The target is a DUF2358 domain-containing protein from Thiomicrorhabdus.

Target sequence: MNSQITNILLKQENLKINLEAYASAFENLSSENYRITLEPLFCEQVFFQDPFNKVTGKEATLNIFAHMFSTLQSPKFTVTHACLQRARKAHRINQTEFIGMLYWQFEFSTQNSKKMHCFDGMSKVTFNRQGLISSHIDYWDPTEVVYEKVPLLSWLVKKVRQKLSVPT

Starting design, a 64-residue minibinder: SDAEVARYKAQAAQELRSQGYSQEAVDVGGQIVETATKIIDGEDEPGDVQRLMFLLVELDDLLQ

Every structure and binding outcome here is a computed prediction, not a laboratory measurement.

## Mutant 1: Glu58Arg

The predicted outcome of Glu58Arg is a loss of binding. Glu58, on the binder's third helix, rests against the target's Thr110 and hydrogen-bonds to Asn112. With arginine, no reliable pose emerges, perhaps because a longer, positive side chain cannot replace those bonds. The start remains the working design.

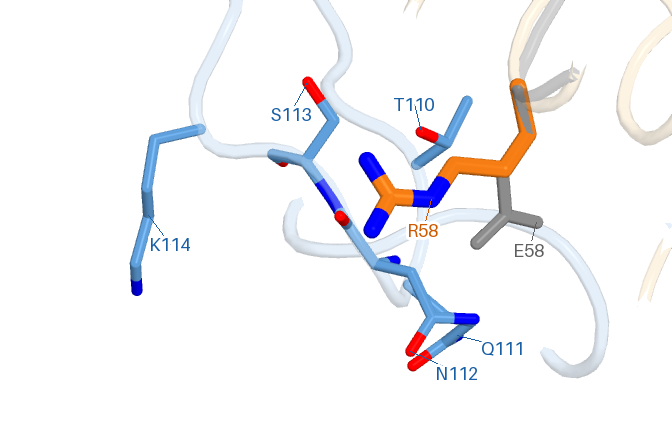
Glu58Arg laid onto the earlier pose near target residues Thr110 to Lys114, with the old side chain gray, the new one orange and the target's residues blue. In every panel, a dashed line is a polar contact in that particular model; the text counts only contacts that most of the models share.

## Mutant 2: Tyr8Trp

Tyr8Trp is predicted to bind about as well as the working design. On the first helix, Tyr8 lies against the target's Trp155 and Lys159. Tryptophan keeps both and reaches Leu156, while the binder's Leu16 loses Leu152. The larger ring seems to fit without adding much, and is not kept.

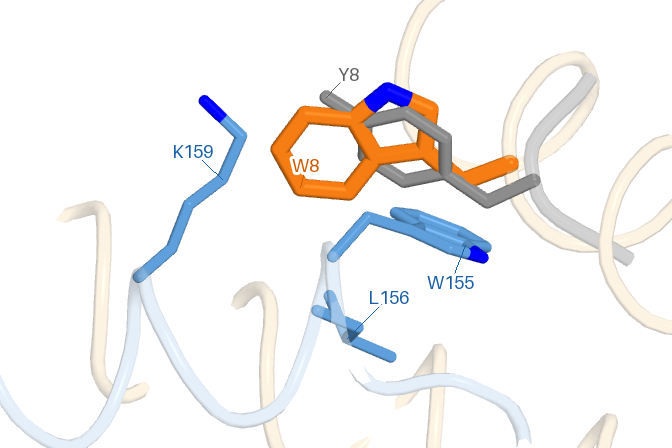
Tyr8Trp beside the target's Trp155, Leu156 and Lys159.

## Mutant 3: Ile40Val

The computed effect of Ile40Val is unfavorable for binding. Ile40, on the second helix, meets the target's Lys159 and Val160. Valine, one carbon shorter, may not span the gap, and the binder has no dependable placement. Isoleucine stays.

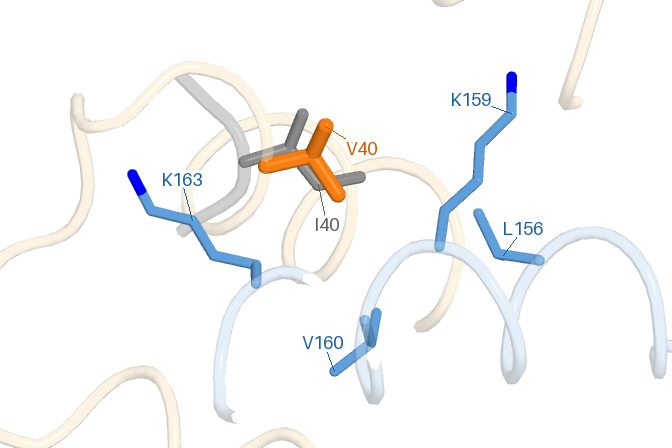
Ile40Val with the target's Leu156, Lys159, Val160 and Lys163.

## Mutant 4: Leu16Met, Gln50Asn, Phe54Tyr

When Leu16Met, Gln50Asn and Phe54Tyr are modeled together, the complex is greatly stabilized. The pose shifts, and on the first helix Met16 meets the target's Val150 where leucine met Leu152. On the third, Asn50 keeps glutamine's hydrogen bond to the target's Ile64 backbone, adds one to Asn53 and touches His67. Tyr54 retains phenylalanine's partners, Leu72 and Phe108, and adds Met68 and Thr71.

The third helix may be better seated, though no single change can take the credit. This becomes the working design.

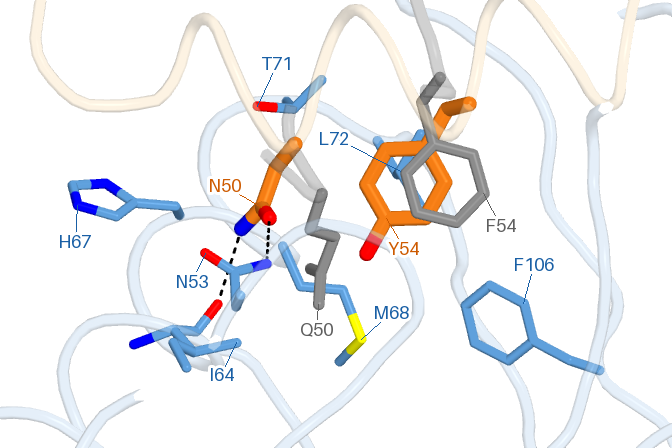
Phe54Tyr and Gln50Asn among the target's Asn53, Ile64, His67, Met68, Thr71 and Leu72.

## Mutant 5: Tyr8Arg

The Tyr8Arg variant is expected to lose much of its affinity. Arginine touches the same target residues as tyrosine now does, Leu152, Trp155 and Leu156, but the pose shifts and the binder's Ala12 loses Leu153. Since tryptophan was tolerated earlier, this greasy patch probably prefers a ring to a flexible, charged chain. Tyr8 stays.

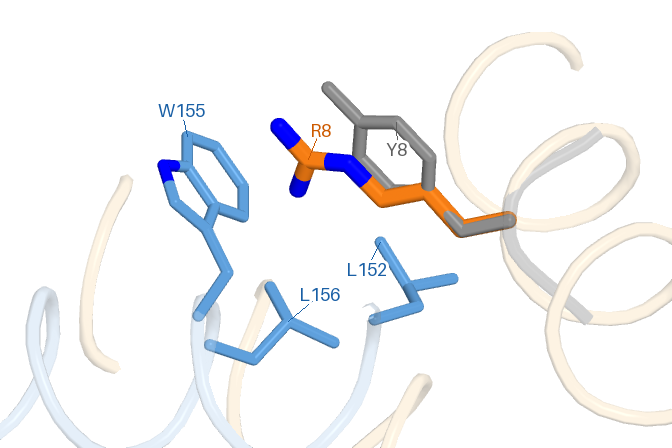
Tyr8Arg by the target's Leu152, Trp155 and Leu156, with the old binder laid onto the new pose.

## Mutant 6: Met16Phe, Asp60Ser, Leu63Glu

Together, Met16Phe, Asp60Ser and Leu63Glu bring a predicted loss of binding. In a shifted pose, Phe16 trades the target's Val150 for Leu152 and Leu153. Late in the third helix, Asp60 and Leu63 both leaned on the target's Val145; serine finds no lasting partner, and glutamate only grazes Val150 and Pro151. Uncovering Val145 may contribute. The set is dropped.

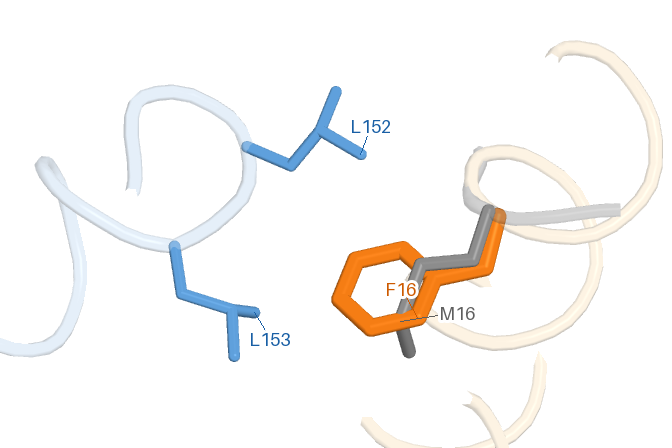
Met16Phe near the target's Leu152 and Leu153, with the old binder laid onto the new pose.

## Mutant 7: Glu15Lys, Gly47Asn, Leu56Thr

Combining Glu15Lys, Gly47Asn and Leu56Thr gives far worse modeled binding than the working design. No trustworthy pose remains. Glu15, on the first helix, had hydrogen-bonded to the target's Leu152 backbone; Gly47, in a loop, had skimmed His67 and Thr71; and Leu56, on the third helix, had nestled among Phe52, Pro142 and Val157. Reversing a charge, stiffening a loop or putting a small polar residue in a hydrophobic pocket could each be responsible. None is kept.

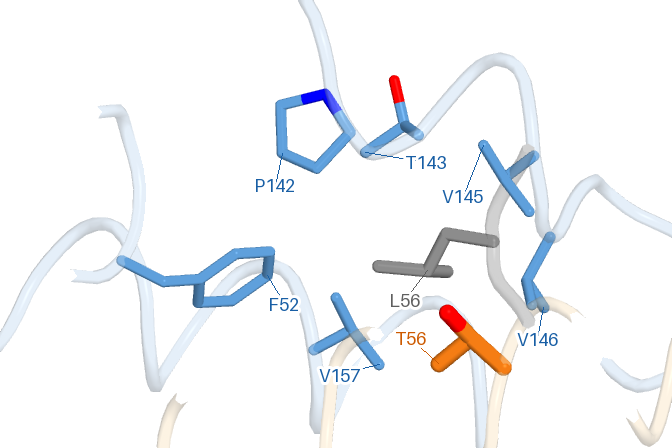
Leu56Thr among the target's Phe52, Pro142, Val146 and Val157.

## Mutant 8: Glu15Tyr

Glu15Tyr has a strongly unfavorable effect on predicted binding. Glutamate sits against the target's Pro151 and Leu152 and accepts a hydrogen bond from the Leu152 backbone. Tyrosine touches Val150 and Pro151 but lacks that bond, and the pose moves. A ring appears to be a poor substitute for this polar anchor, so Glu15 stays.

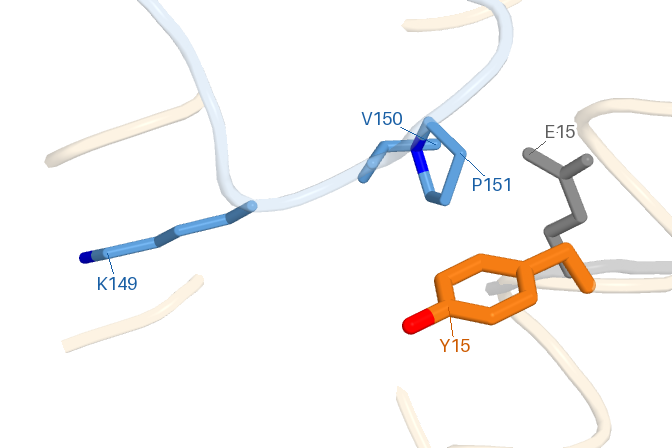
Glu15Tyr by the target's Lys149, Val150 and Pro151, with the old binder laid onto the new pose.

## Mutant 9: Asn50Thr

Modeling Asn50Thr stabilizes the complex. Threonine gives up asparagine's hydrogen bonds to the target's Asn53 and Ile64, keeps His67 and adds Thr71. Nearby, the binder's Tyr54 leaves Thr71 and gains Phe106 and Phe119. A compact side chain may let that ring settle into the target's aromatic cluster. Thr50 joins the working design.

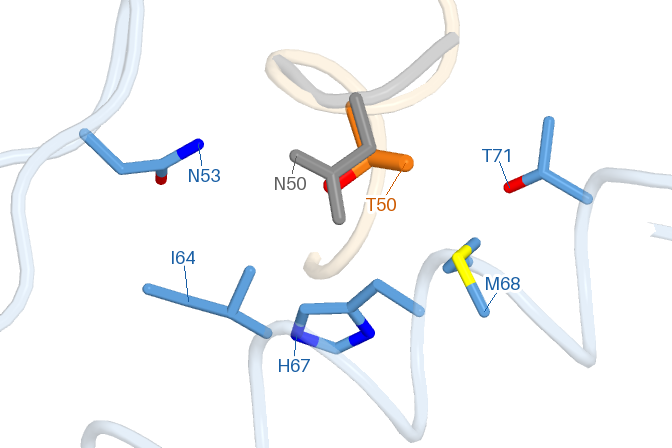
Asn50Thr near the target's Asn53, Ile64, His67 and Thr71.

## Mutant 10: Glu15Gln, Thr50Glu, Asp61His

The variant carrying Glu15Gln, Thr50Glu and Asp61His is expected to lose affinity sharply. Gln15 preserves the bond to the target's Leu152 backbone but no longer presses against that residue. Glu50 loses Thr71 and merely brushes His67. His61, on the third helix, forfeits aspartate's hydrogen bond to the target's His117 and hardly reaches Cys118. The blame cannot be divided, and all three are discarded.

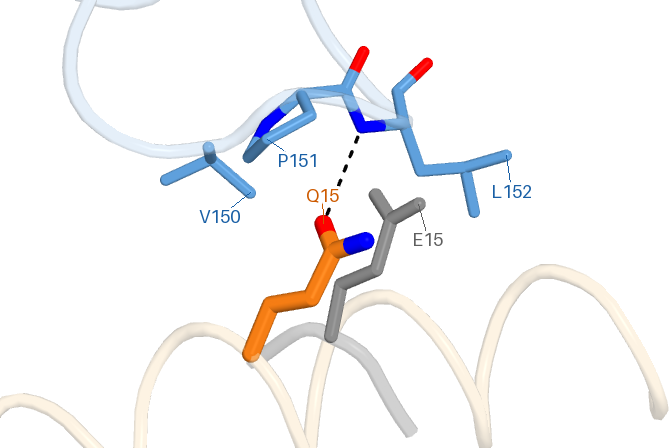
Glu15Gln beside the target's Val150, Pro151 and Leu152.

## Mutant 11: Glu15Ala

The predicted result of Glu15Ala is a large loss of binding. Alanine cannot bond to the target's Leu152 backbone and holds no stable contact with the target. No other notable contact changes, which suggests that glutamate itself matters, probably because its carboxylate suits the exposed backbone at the start of a target helix. Glu15 is retained.

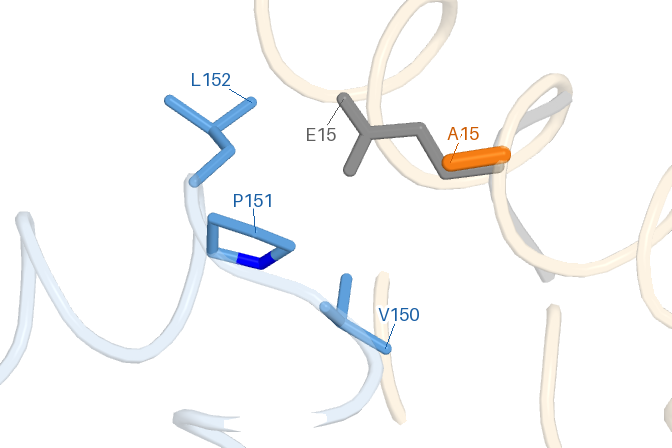
Glu15Ala with the target's Val150, Pro151 and Leu152.

## Mutant 12: Ile39Val

Ile39Val is computed to bind far worse than the working design. From the second helix, Ile39 reaches the target's Val160 and Leu164; with valine, the binder's placement becomes uncertain. As at position 40, losing one carbon may leave a gap against this hydrophobic helix. Ile39 stays.

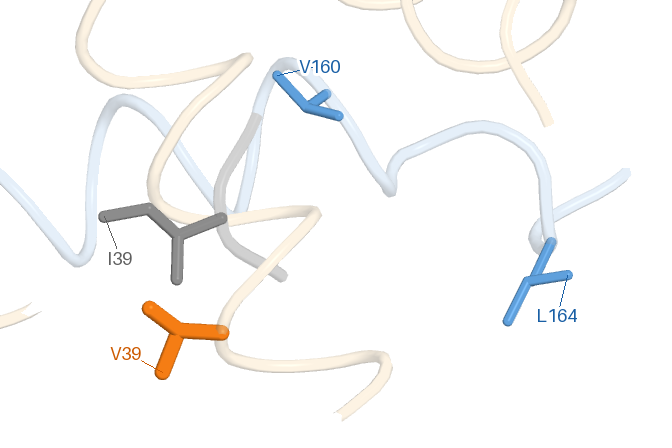
Ile39Val facing the target's Val160 and Leu164.

## Mutant 13: Thr50Gln

Thr50Gln, which restores the starting residue, is strongly unfavorable for predicted binding. Glutamine regains the bond to the target's Ile64 backbone and touches His67 and Met68, but loses Thr71. The binder's Met53 also loses Pro51, and Tyr54 loses Phe119. The longer side chain may disturb its neighbors' fit by more than a hydrogen bond repays. Thr50 remains.

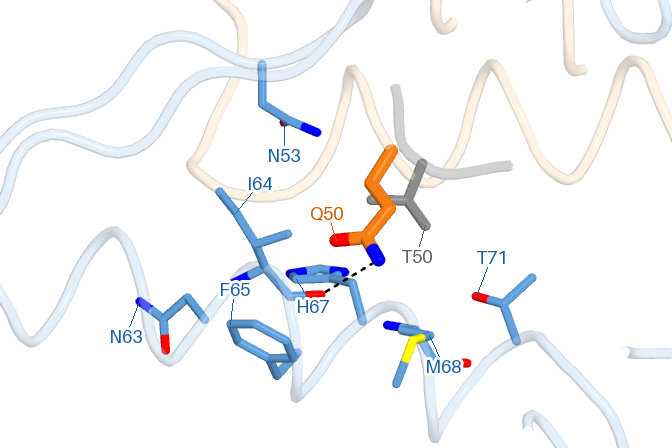
Thr50Gln among the target's Ile64, His67, Met68 and Thr71.

## Mutant 14: Gln19Leu, Thr37Ser, Leu52Tyr

With Gln19Leu, Thr37Ser and Leu52Tyr, the modeled complex is severely destabilized. No convincing pose is found. Gln19, on the first helix, had bonded to the target's Lys149 backbone, which a leucine side chain cannot do. Thr37, on the second, had only skimmed Leu156. Leu52, on the third, had fitted against the target's Phe52 and Val160, where tyrosine may be too bulky. The causes cannot be separated, and the set is dropped.

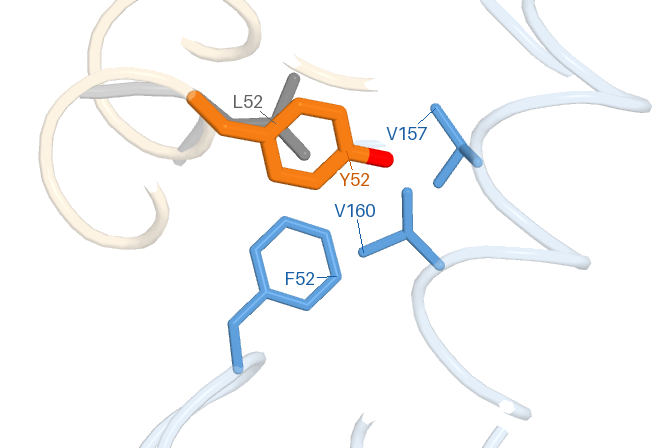
Leu52Tyr laid onto the earlier pose by the target's Phe52, Val157 and Val160.

## Mutant 15: Ile40Leu, Glu58Asp, Asp60Gln

The variant with Ile40Leu, Glu58Asp and Asp60Gln is expected to gain affinity. Leu40 keeps the target's Lys159 and Val160 and adds Lys163, to which its backbone also hydrogen-bonds. Asp58 touches His117, as glutamate did in the working design. Gln60 holds Val145 and extends to Pro142, while the binder's Leu63 gains Val146 and Gln64 gains Val145. Broader coverage may explain the gain, though no change is tested alone. All three carry forward.

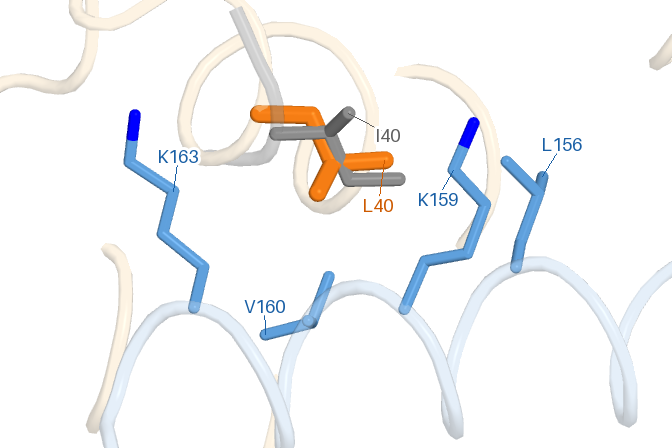
Ile40Leu beside the target's Leu156, Lys159, Val160 and Lys163.

## Mutant 16: Tyr54Met

Tyr54Met leads to a steep loss of predicted binding. Tyrosine sits among the target's Leu72, Phe106 and Phe108. Methionine misses Phe106, and the binder's Met53 loses Pro51. A flat ring probably fills this aromatic pocket better than a thin, flexible chain. Tyr54 stays.

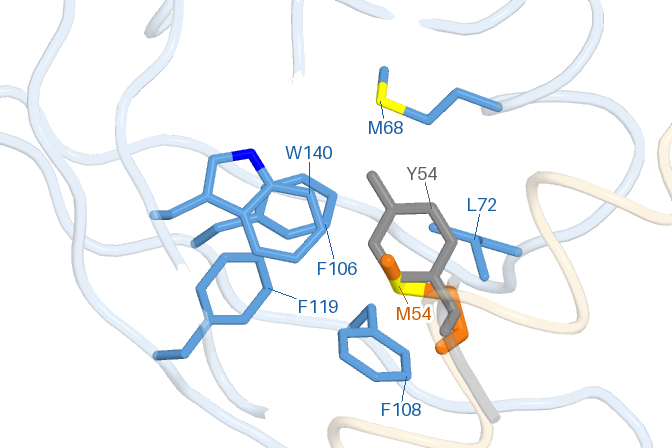
Tyr54Met with the target's Leu72, Phe106, Phe108, Phe119 and Trp140.

## Mutant 17: Val33Thr, Thr37Val, Asp61Glu

Against the working design, Val33Thr, Thr37Val and Asp61Glu together bind worse in the model. On the second helix, Thr33 still meets the target's Leu156, Val37 nearly loses it, and the binder's Ile32 loses Leu153. Glu61 keeps aspartate's bond to His117. These small differences do not clearly explain the decline. None is adopted.

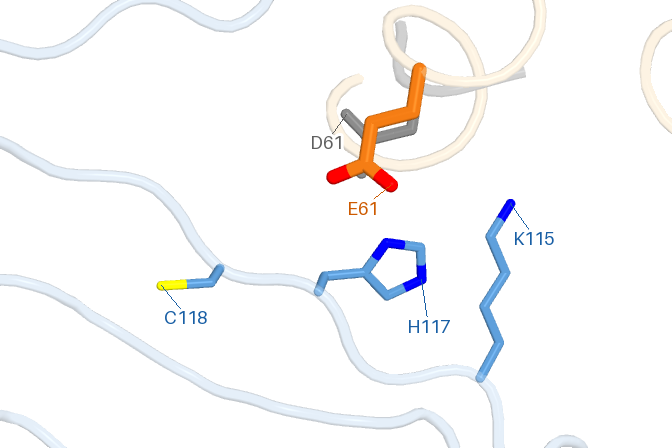
Asp61Glu near the target's Lys115, His117 and Cys118.

## Mutant 18: Gly29Ala, Asp58Glu, Gln60Tyr

The joint effect of Gly29Ala, Asp58Glu and Gln60Tyr on computed binding is highly unfavorable. The binder adopts a different pose. Gly29, on the second helix, had grazed the target's Leu153, but alanine keeps no consistent contact. Glu58 leaves His117 to hydrogen-bond with Gln111 and Asn112, and Tyr60 abandons Pro142 and Val145 for Lys149. The new bonds apparently do not make up for the rearrangement, so the working design stands.

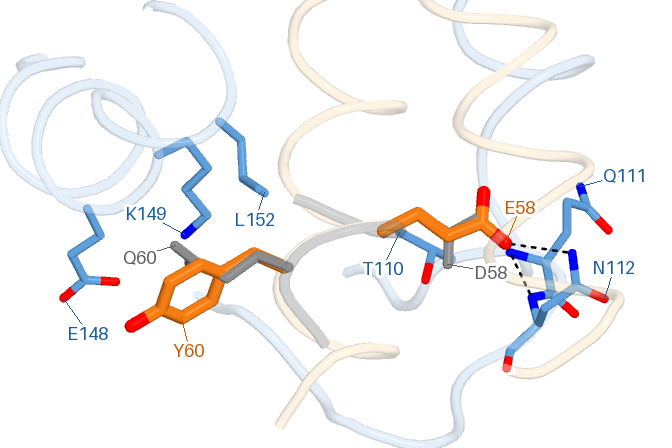
Asp58Glu and Gln60Tyr near the target's Thr110, Gln111, Asn112 and Lys149, with the old binder laid onto the new pose.

## Mutant 19: Val49Ile

When Val49Ile is modeled, the complex is essentially unaffected. Early in the third helix, either side chain touches the target's Phe52 and Leu164. There seems to be room for the extra carbon but no reward for it, so Val49 stays.

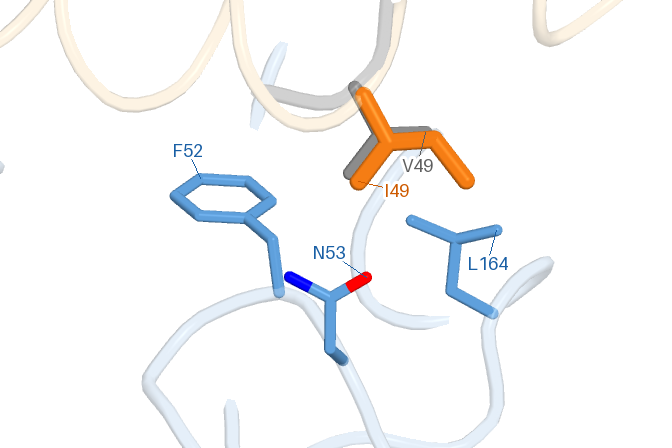
Val49Ile by the target's Phe52, Asn53 and Leu164.

## What the target wants

The best design is mutant 15, which carries Leu16Met, Ile40Leu, Gln50Thr, Phe54Tyr, Glu58Asp and Asp60Gln. Its interface is confidently modeled, and it is predicted to bind far better than the start.

Final sequence: SDAEVARYKAQAAQEMRSQGYSQEAVDVGGQIVETATKILDGEDEPGDVTRLMYLLVDLQDLLQ

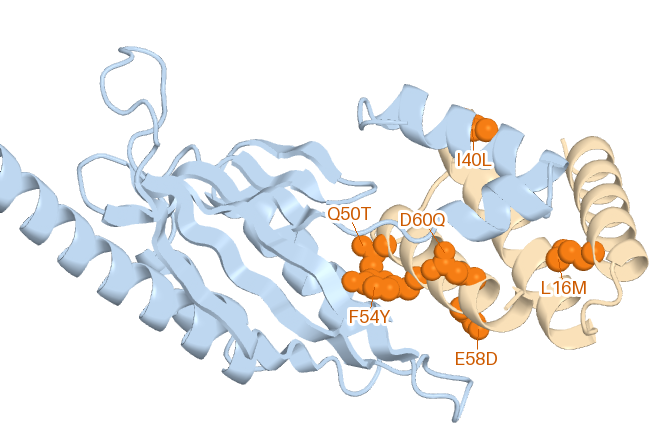
The whole final complex, with the target pale blue, the binder pale orange and the side chains that differ from the start as orange spheres.

The predictions favor a largely hydrophobic third helix. The binder's Leu52, Met53, Leu56 and Val57 cover the surface around the target's Phe52 and Trp140, and position 49 accepts valine or isoleucine. Position 54 does best with an aromatic ring against the target's Phe106 and Phe108, and position 50 with compact threonine, even at the cost of hydrogen bonds.

Along the target helix running from Pro151 to Leu164, the predictions favor an aromatic residue at binder position 8, glutamate at 15 to engage the Leu152 backbone, and aliphatic side chains larger than valine at 39 and 40. At the edges, the binder's Gln19 bonds to the target's Lys149 backbone, Asp61 bonds to His117 and Gln60 covers Val145, though these positions were only varied alongside others.

The changes to avoid, by these predictions, are arginine at 8 or 58, alanine or tyrosine at 15, valine at 39 or 40, glutamine at 50 and methionine at 54.